Remodelling a minibinder against a bacterial protein-tyrosine-phosphatase

A tryptophan on a surface loop is the landmark of this site on a bacterial protein-tyrosine-phosphatase. A second tryptophan sits on another loop, and a phenylalanine and several charged residues lie nearby. All structures and binding effects described here, however plausible, were computed and not measured.

Target sequence: MVKVLFVCLGNICRSPLAEGIMMKKLQEEGLEEKVYVDSAGTGSWHLGEQPDDRTFKVARKNGITLESLARQVSLDDLEMFDYILVMDENNLANVKQLDAEGYHHPKIYLMRDFEPSANQHPVPDPFWGTDEEFEHIHEVLNMALEYFIEHLKASSKL

Starting binder, 66 residues: MLEFYKEKMLEAIEEYKEKKGKEEEFEKLADKIREEVEQSDDLEMLIAYYQNLRAYIGLEPFEEEN

The landmark, target Trp128, was initially surrounded by the binder's Met9 and Tyr16 from helix 1, Leu29 and Ile33 from helix 2, and Asn52, Leu53 and Tyr56 from helix 3. The binder's Met45, Ala48 and Tyr49 lay against the other tryptophan, target Trp45. Each round made one or more replacements in the incumbent, the best binder so far, and compared the result with it.

Round 1 tried N52Q, and predicted affinity was essentially unchanged. Like asparagine, the longer glutamine hydrogen-bonded to target Asp125 and Trp128. It also added packing against Phe127 and Trp128, to no clear benefit, so the starting design stayed.

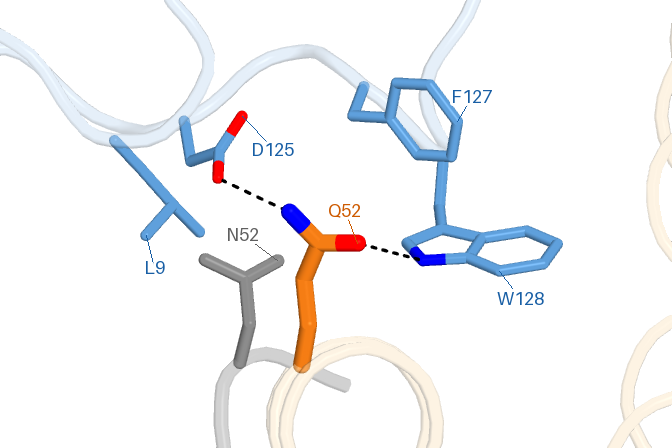
N52Q near target Asp125, Phe127 and Trp128, with the old side chain in gray, the new one in orange and target residues in blue. These views use one predicted model apiece and draw its polar contacts as dashes; the discussion ignores those that don't recur across predictions.

In round 2, L29Y underperformed in silico. Leucine had rested on target Phe127 and Trp128, whereas the tyrosine variant could not be placed reliably. A rigid ring with a polar tip may fit those aromatics less well than a branched aliphatic chain.

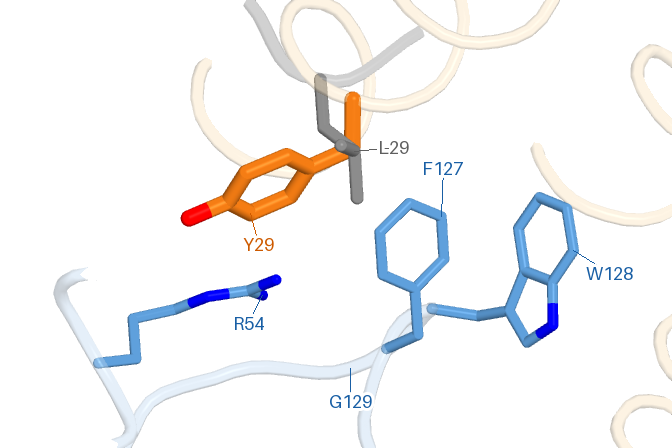
L29Y beside target Arg54, Phe127 and Trp128.

Round 3 combined I33V/M45W, with a neutral predicted effect. Valine kept isoleucine's contacts with target Phe127 and Trp128, but the new tryptophan only grazed target Trp45, where methionine had packed. Binder Tyr49 gained contacts with target Leu9 and His46, perhaps compensating. The pair was not kept.

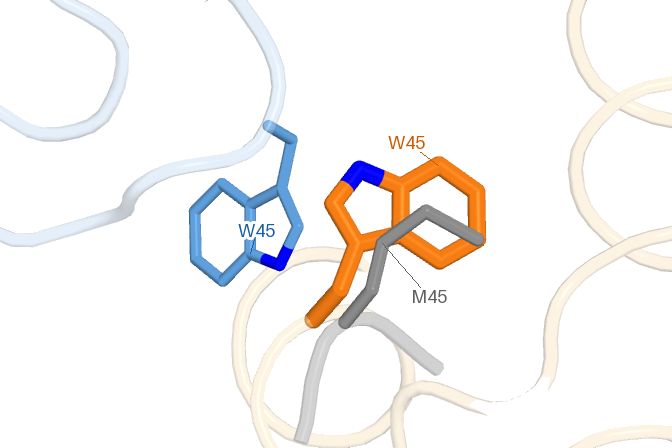
M45W beside target Trp45.

L29E, in round 4, was predicted to bind more weakly. No dependable pose emerged, plausibly because a carboxylate is costly to bury against target Phe127 and Trp128, where leucine had offered a nonpolar surface.

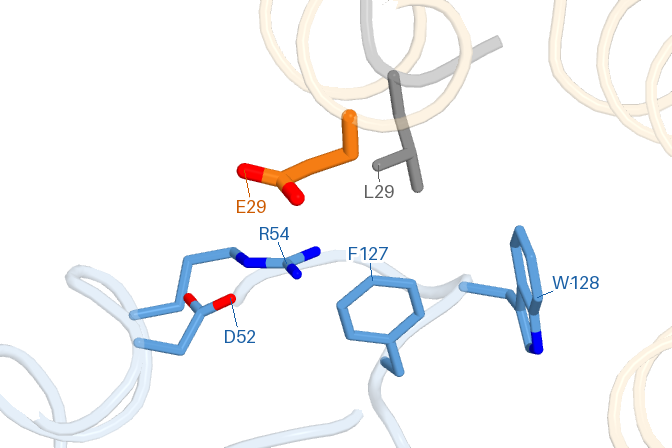
L29E with target Asp52, Arg54, Phe127 and Trp128.

For M45E/N52Y/Y56E in round 5, the predicted effect was negative. The binding mode became uncertain after changes to three contact residues: methionine on target Trp45, asparagine bonded to Asp125 and Trp128, and tyrosine on Trp128, Gly129 and Glu133. A glutamate at binder position 56 might repel target Glu133, but no single replacement could be blamed.

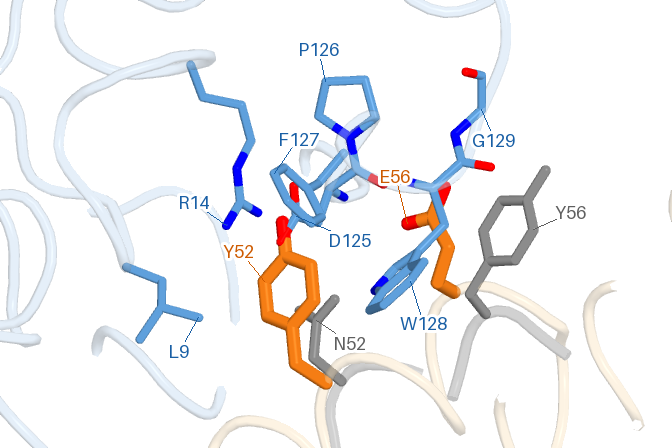
N52Y and Y56E laid onto the earlier design's pose, near target Asp125, Phe127 and Trp128.

Round 6 tested E44D and left predicted affinity about level. The helix 3 glutamate had only brushed target Trp45, and the shorter aspartate made no lasting contact, so little seemed to be at stake. It was set aside.

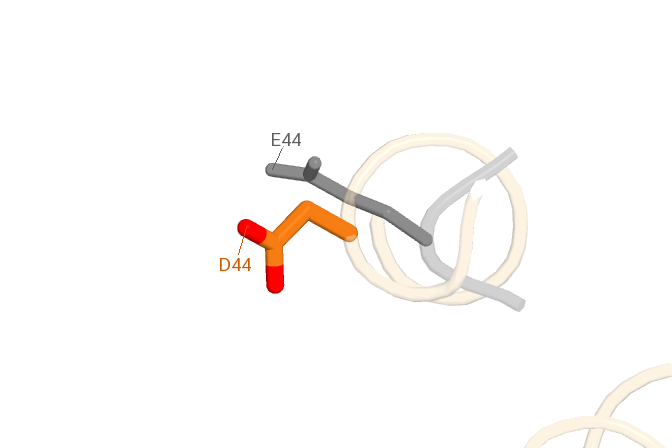
E44D, with no target residue close enough to draw.

With L53K in round 7, predicted affinity was lower. Leucine had packed against target Trp128, and the lysine variant lacked a convincing pose. The likely difficulty was bringing a charge into the nonpolar cluster around that ring.

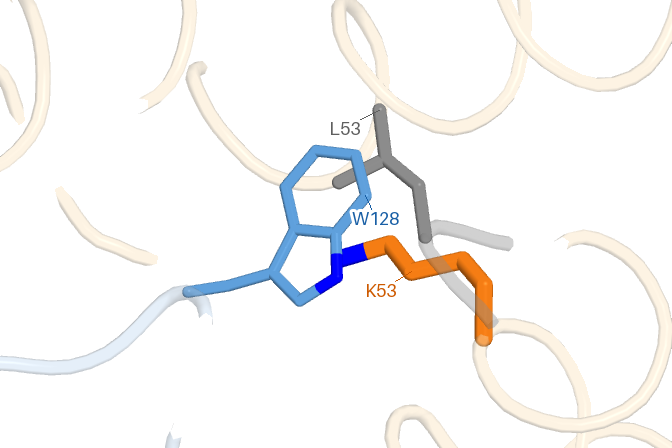
L53K beside target Trp128.

Round 8 introduced I47K, which was predicted to bind more tightly and became the incumbent. Neither residue at this helix 3 position touched the target consistently, so direct contacts did not explain the gain. Elsewhere, binder Lys32 formed a salt bridge with target Glu49, Leu29 reached target Arg54, and Ile33 reached target Trp45. Binder Asn52 lost both its hydrogen bonds, and Ala48 left target Trp45.

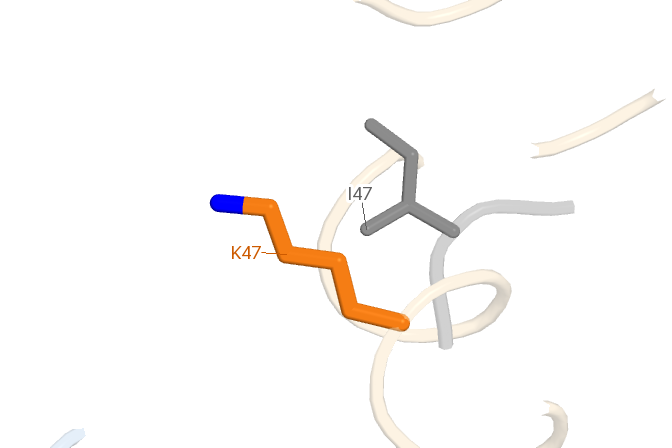
I47K, with no target residue within drawing range.

In round 9, L53V made no appreciable difference in silico and was not adopted. Valine still packed on target Trp128, suggesting that this position accepts a smaller side chain if it remains nonpolar.

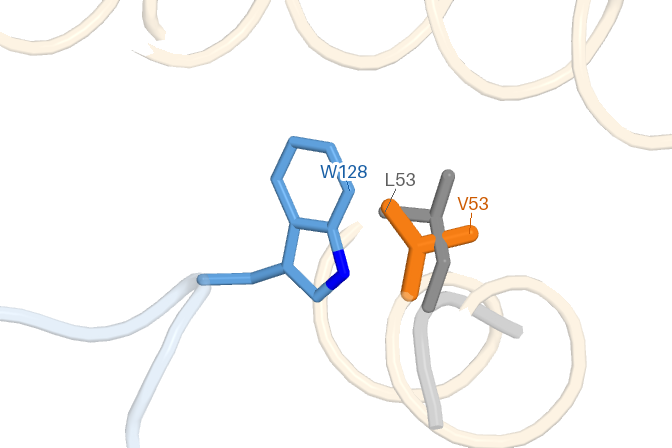
L53V beside target Trp128.

Round 10 paired I33L/L46M, and the variant was predicted to bind more weakly. Binder Ile33 had touched target Trp45, Phe127 and Trp128, while Leu46 had touched Trp45. Both replacements preserved hydrophobic character, yet the pose became unreliable, and their effects could not be separated.

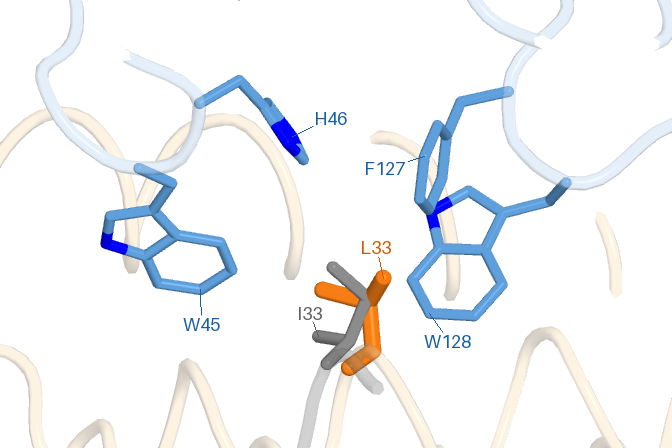
I33L among target Trp45, His46, Phe127 and Trp128.

E44D/Y56W underperformed in silico in round 11. Binder Tyr56 had packed on target Trp128, Gly129 and Glu133 and hydrogen-bonded to Glu133 and the Asp125 backbone, but the variant had no well-defined placement. Since E44D had been neutral in an earlier background, suspicion fell on the tryptophan, which is bulkier and lacks the hydroxyl.

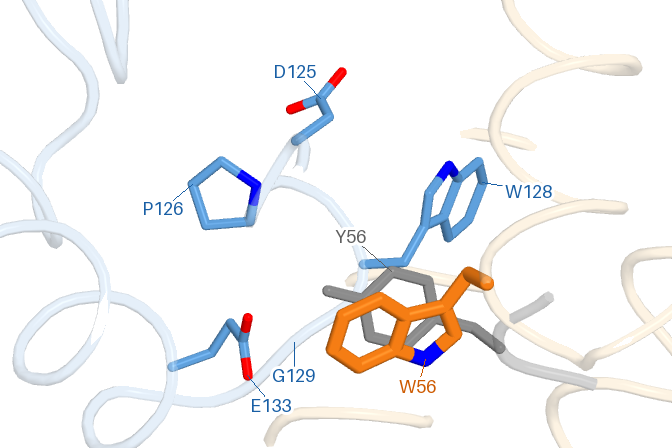
Y56W near target Asp125, Trp128, Gly129 and Glu133.

Round 12 made the replacement S40V, and predicted affinity was much higher. Serine, in the loop between helices 2 and 3, had both hydrogen-bonded to target Trp45 and packed against it. Valine kept only the packing, while binder Glu36 now supplied a hydrogen bond to that tryptophan. Valine probably covered the indole ring better, with its polar needs met by the glutamate. Binder Tyr49 also gained packing on target His46 and lost it on Trp128. This variant became the incumbent.

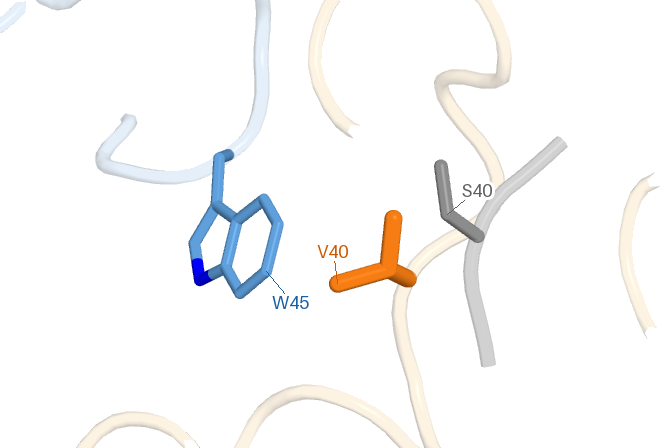
S40V beside target Trp45.

In round 13, L53V/Y56R was predicted to bind far more weakly. Arginine made a salt bridge with target Glu133 and hydrogen bonds to the backbone of Asp125, Phe127 and Trp128, but gave up tyrosine's packing on Trp128 and Gly129. The pose shifted, pulling binder Tyr16 and Leu29 off their packing against Trp128. Valine held its contact and had been neutral before, making arginine the likelier cause. New polar bonds apparently could not repay the lost aromatic packing.

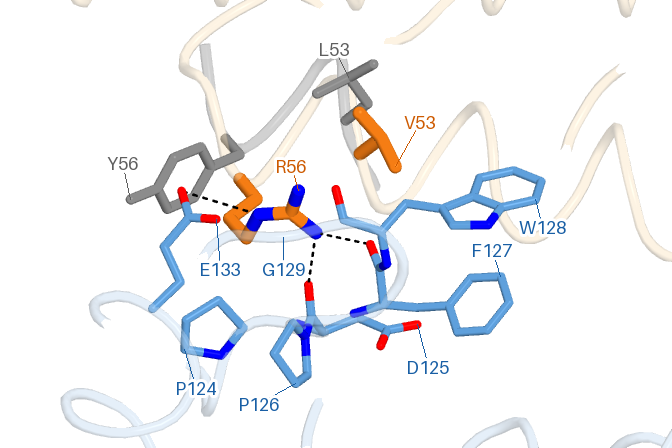
Y56R and L53V near target Asp125, Trp128 and Glu133, with the old binder laid onto the new pose.

Round 14 brought together E25Q/N52Q/L53V, with a positive predicted effect. On helix 2, Glu25 had sat close to the like charge of target Asp131, and neutral glutamine presumably relieved that repulsion. Binder Gln52 restored hydrogen bonds to target Asp125 and Trp128, which asparagine by then scarcely reached, and Val53 stayed on Trp128. N52Q and L53V had each been neutral in earlier backgrounds, but the credit here could not be divided. All three were carried forward.

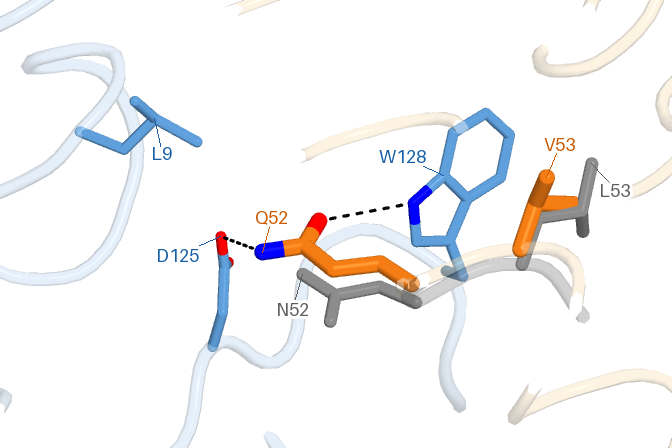
N52Q and L53V near target Leu9, Asp125 and Trp128.

F26P/I33L outperformed the incumbent in silico in round 15 and took its place. Proline kept phenylalanine's contact with target Thr130 but not Gly129, and leucine kept all three of isoleucine's aromatic partners. Binder Gln25 now packed on target Arg54 and Thr130 and hydrogen-bonded to Asp131. Proline may have adjusted this end of helix 2, though it was not tested alone. Evidently I33L could belong to either a better or a worse design, depending on its surroundings.

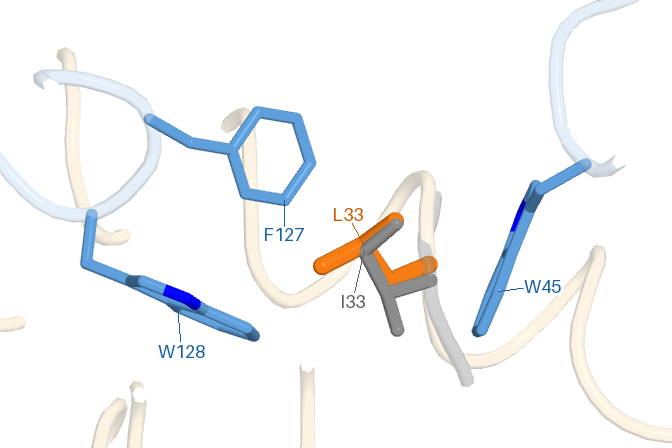
I33L among target Trp45, Phe127 and Trp128.

For M45L in round 16, predicted affinity was lower. Leucine touched target Leu9, Gly43 and Trp45 just as methionine had, so the contacts offered no explanation. The unbranched methionine may simply have fitted more comfortably.

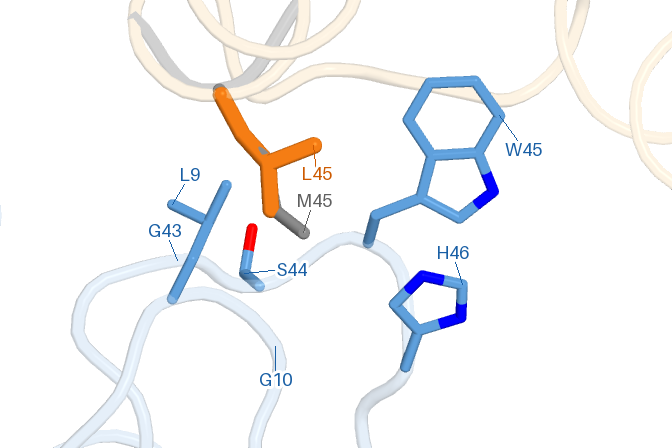
M45L near target Leu9, Gly43 and Trp45.

Round 17 tried L29G, and the predicted effect was strongly negative. No credible pose remained. Glycine removed the side chain that had covered target Phe127 and Trp128, and may also have loosened helix 2.

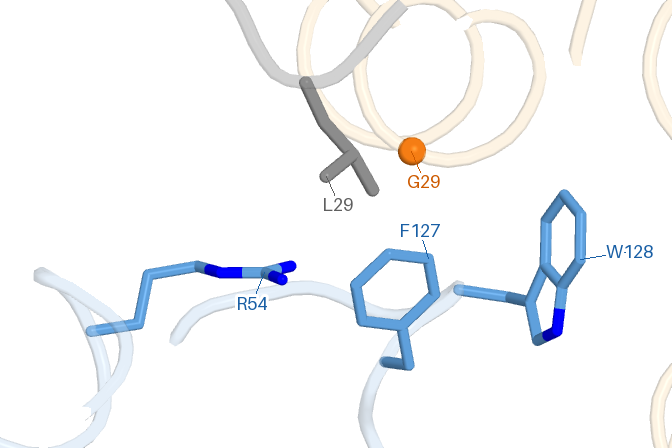
L29G beside target Arg54, Phe127 and Trp128.

In round 18, L29W underperformed by a wide margin in silico. Tryptophan still packed on target Phe127 and Trp128 and added Arg54, but binder Gln25 lost its packing on Thr130 and its hydrogen bonds to Asp131. The large ring probably disturbed the fit of the neighbouring helix turn.

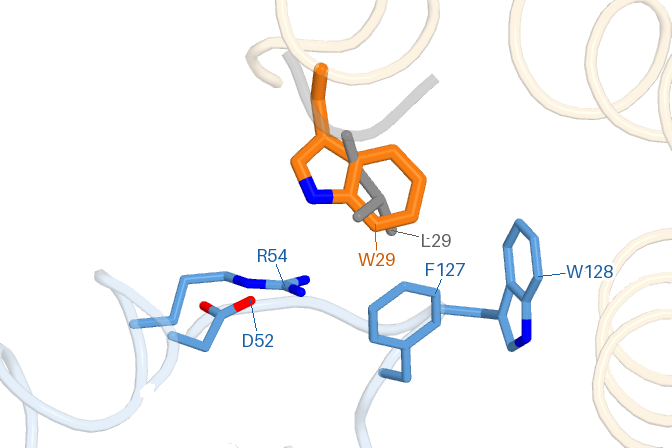
L29W with target Asp52, Arg54, Phe127 and Trp128.

The best design overall was the incumbent from round 15, carrying E25Q/F26P/I33L/S40V/I47K/N52Q/L53V. It had a confidently modelled interface and was predicted to bind much more tightly than the starting binder.

Final sequence: MLEFYKEKMLEAIEEYKEKKGKEEQPEKLADKLREEVEQVDDLEMLKAYYQQVRAYIGLEPFEEEN

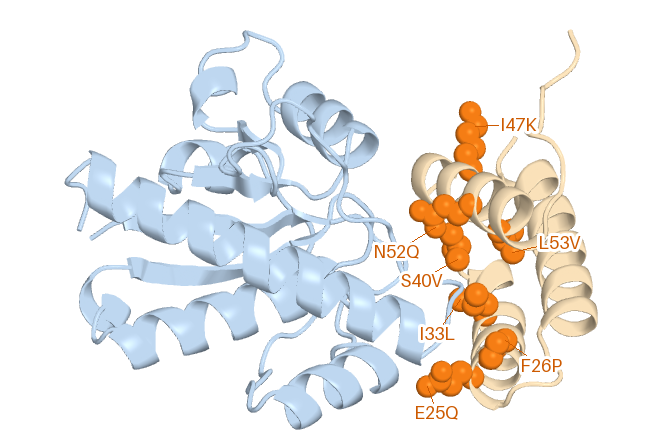
The final complex, with the target in pale blue, the binder in pale orange and the side chains that differ from the start as orange spheres.

For this target, the predictions favor close nonpolar cover of both tryptophans. Around target Phe127 and Trp128, that means leucine at binder position 29, aliphatic residues at 33 and 53, and tyrosine at 56, supported by Met9 and Tyr16. Around target Trp45, it means valine at 40 and methionine at 45, with Glu36 providing a hydrogen bond and Tyr49 spanning both patches.

At the rim, the favored design uses glutamines at 25 and 52 to bond with target Asp131 and Asp125, and lysines at 28 and 32 to pair with target Asp53 and Glu49. Lysine at 47 helped for unclear reasons, and proline at 26 was tested only in combination. The predictions argue against charge at 29 or 53, against either enlarging or removing the side chain at 29, and probably against an acid facing target Asp131 or trading the ring of Tyr56 for extra polar bonds.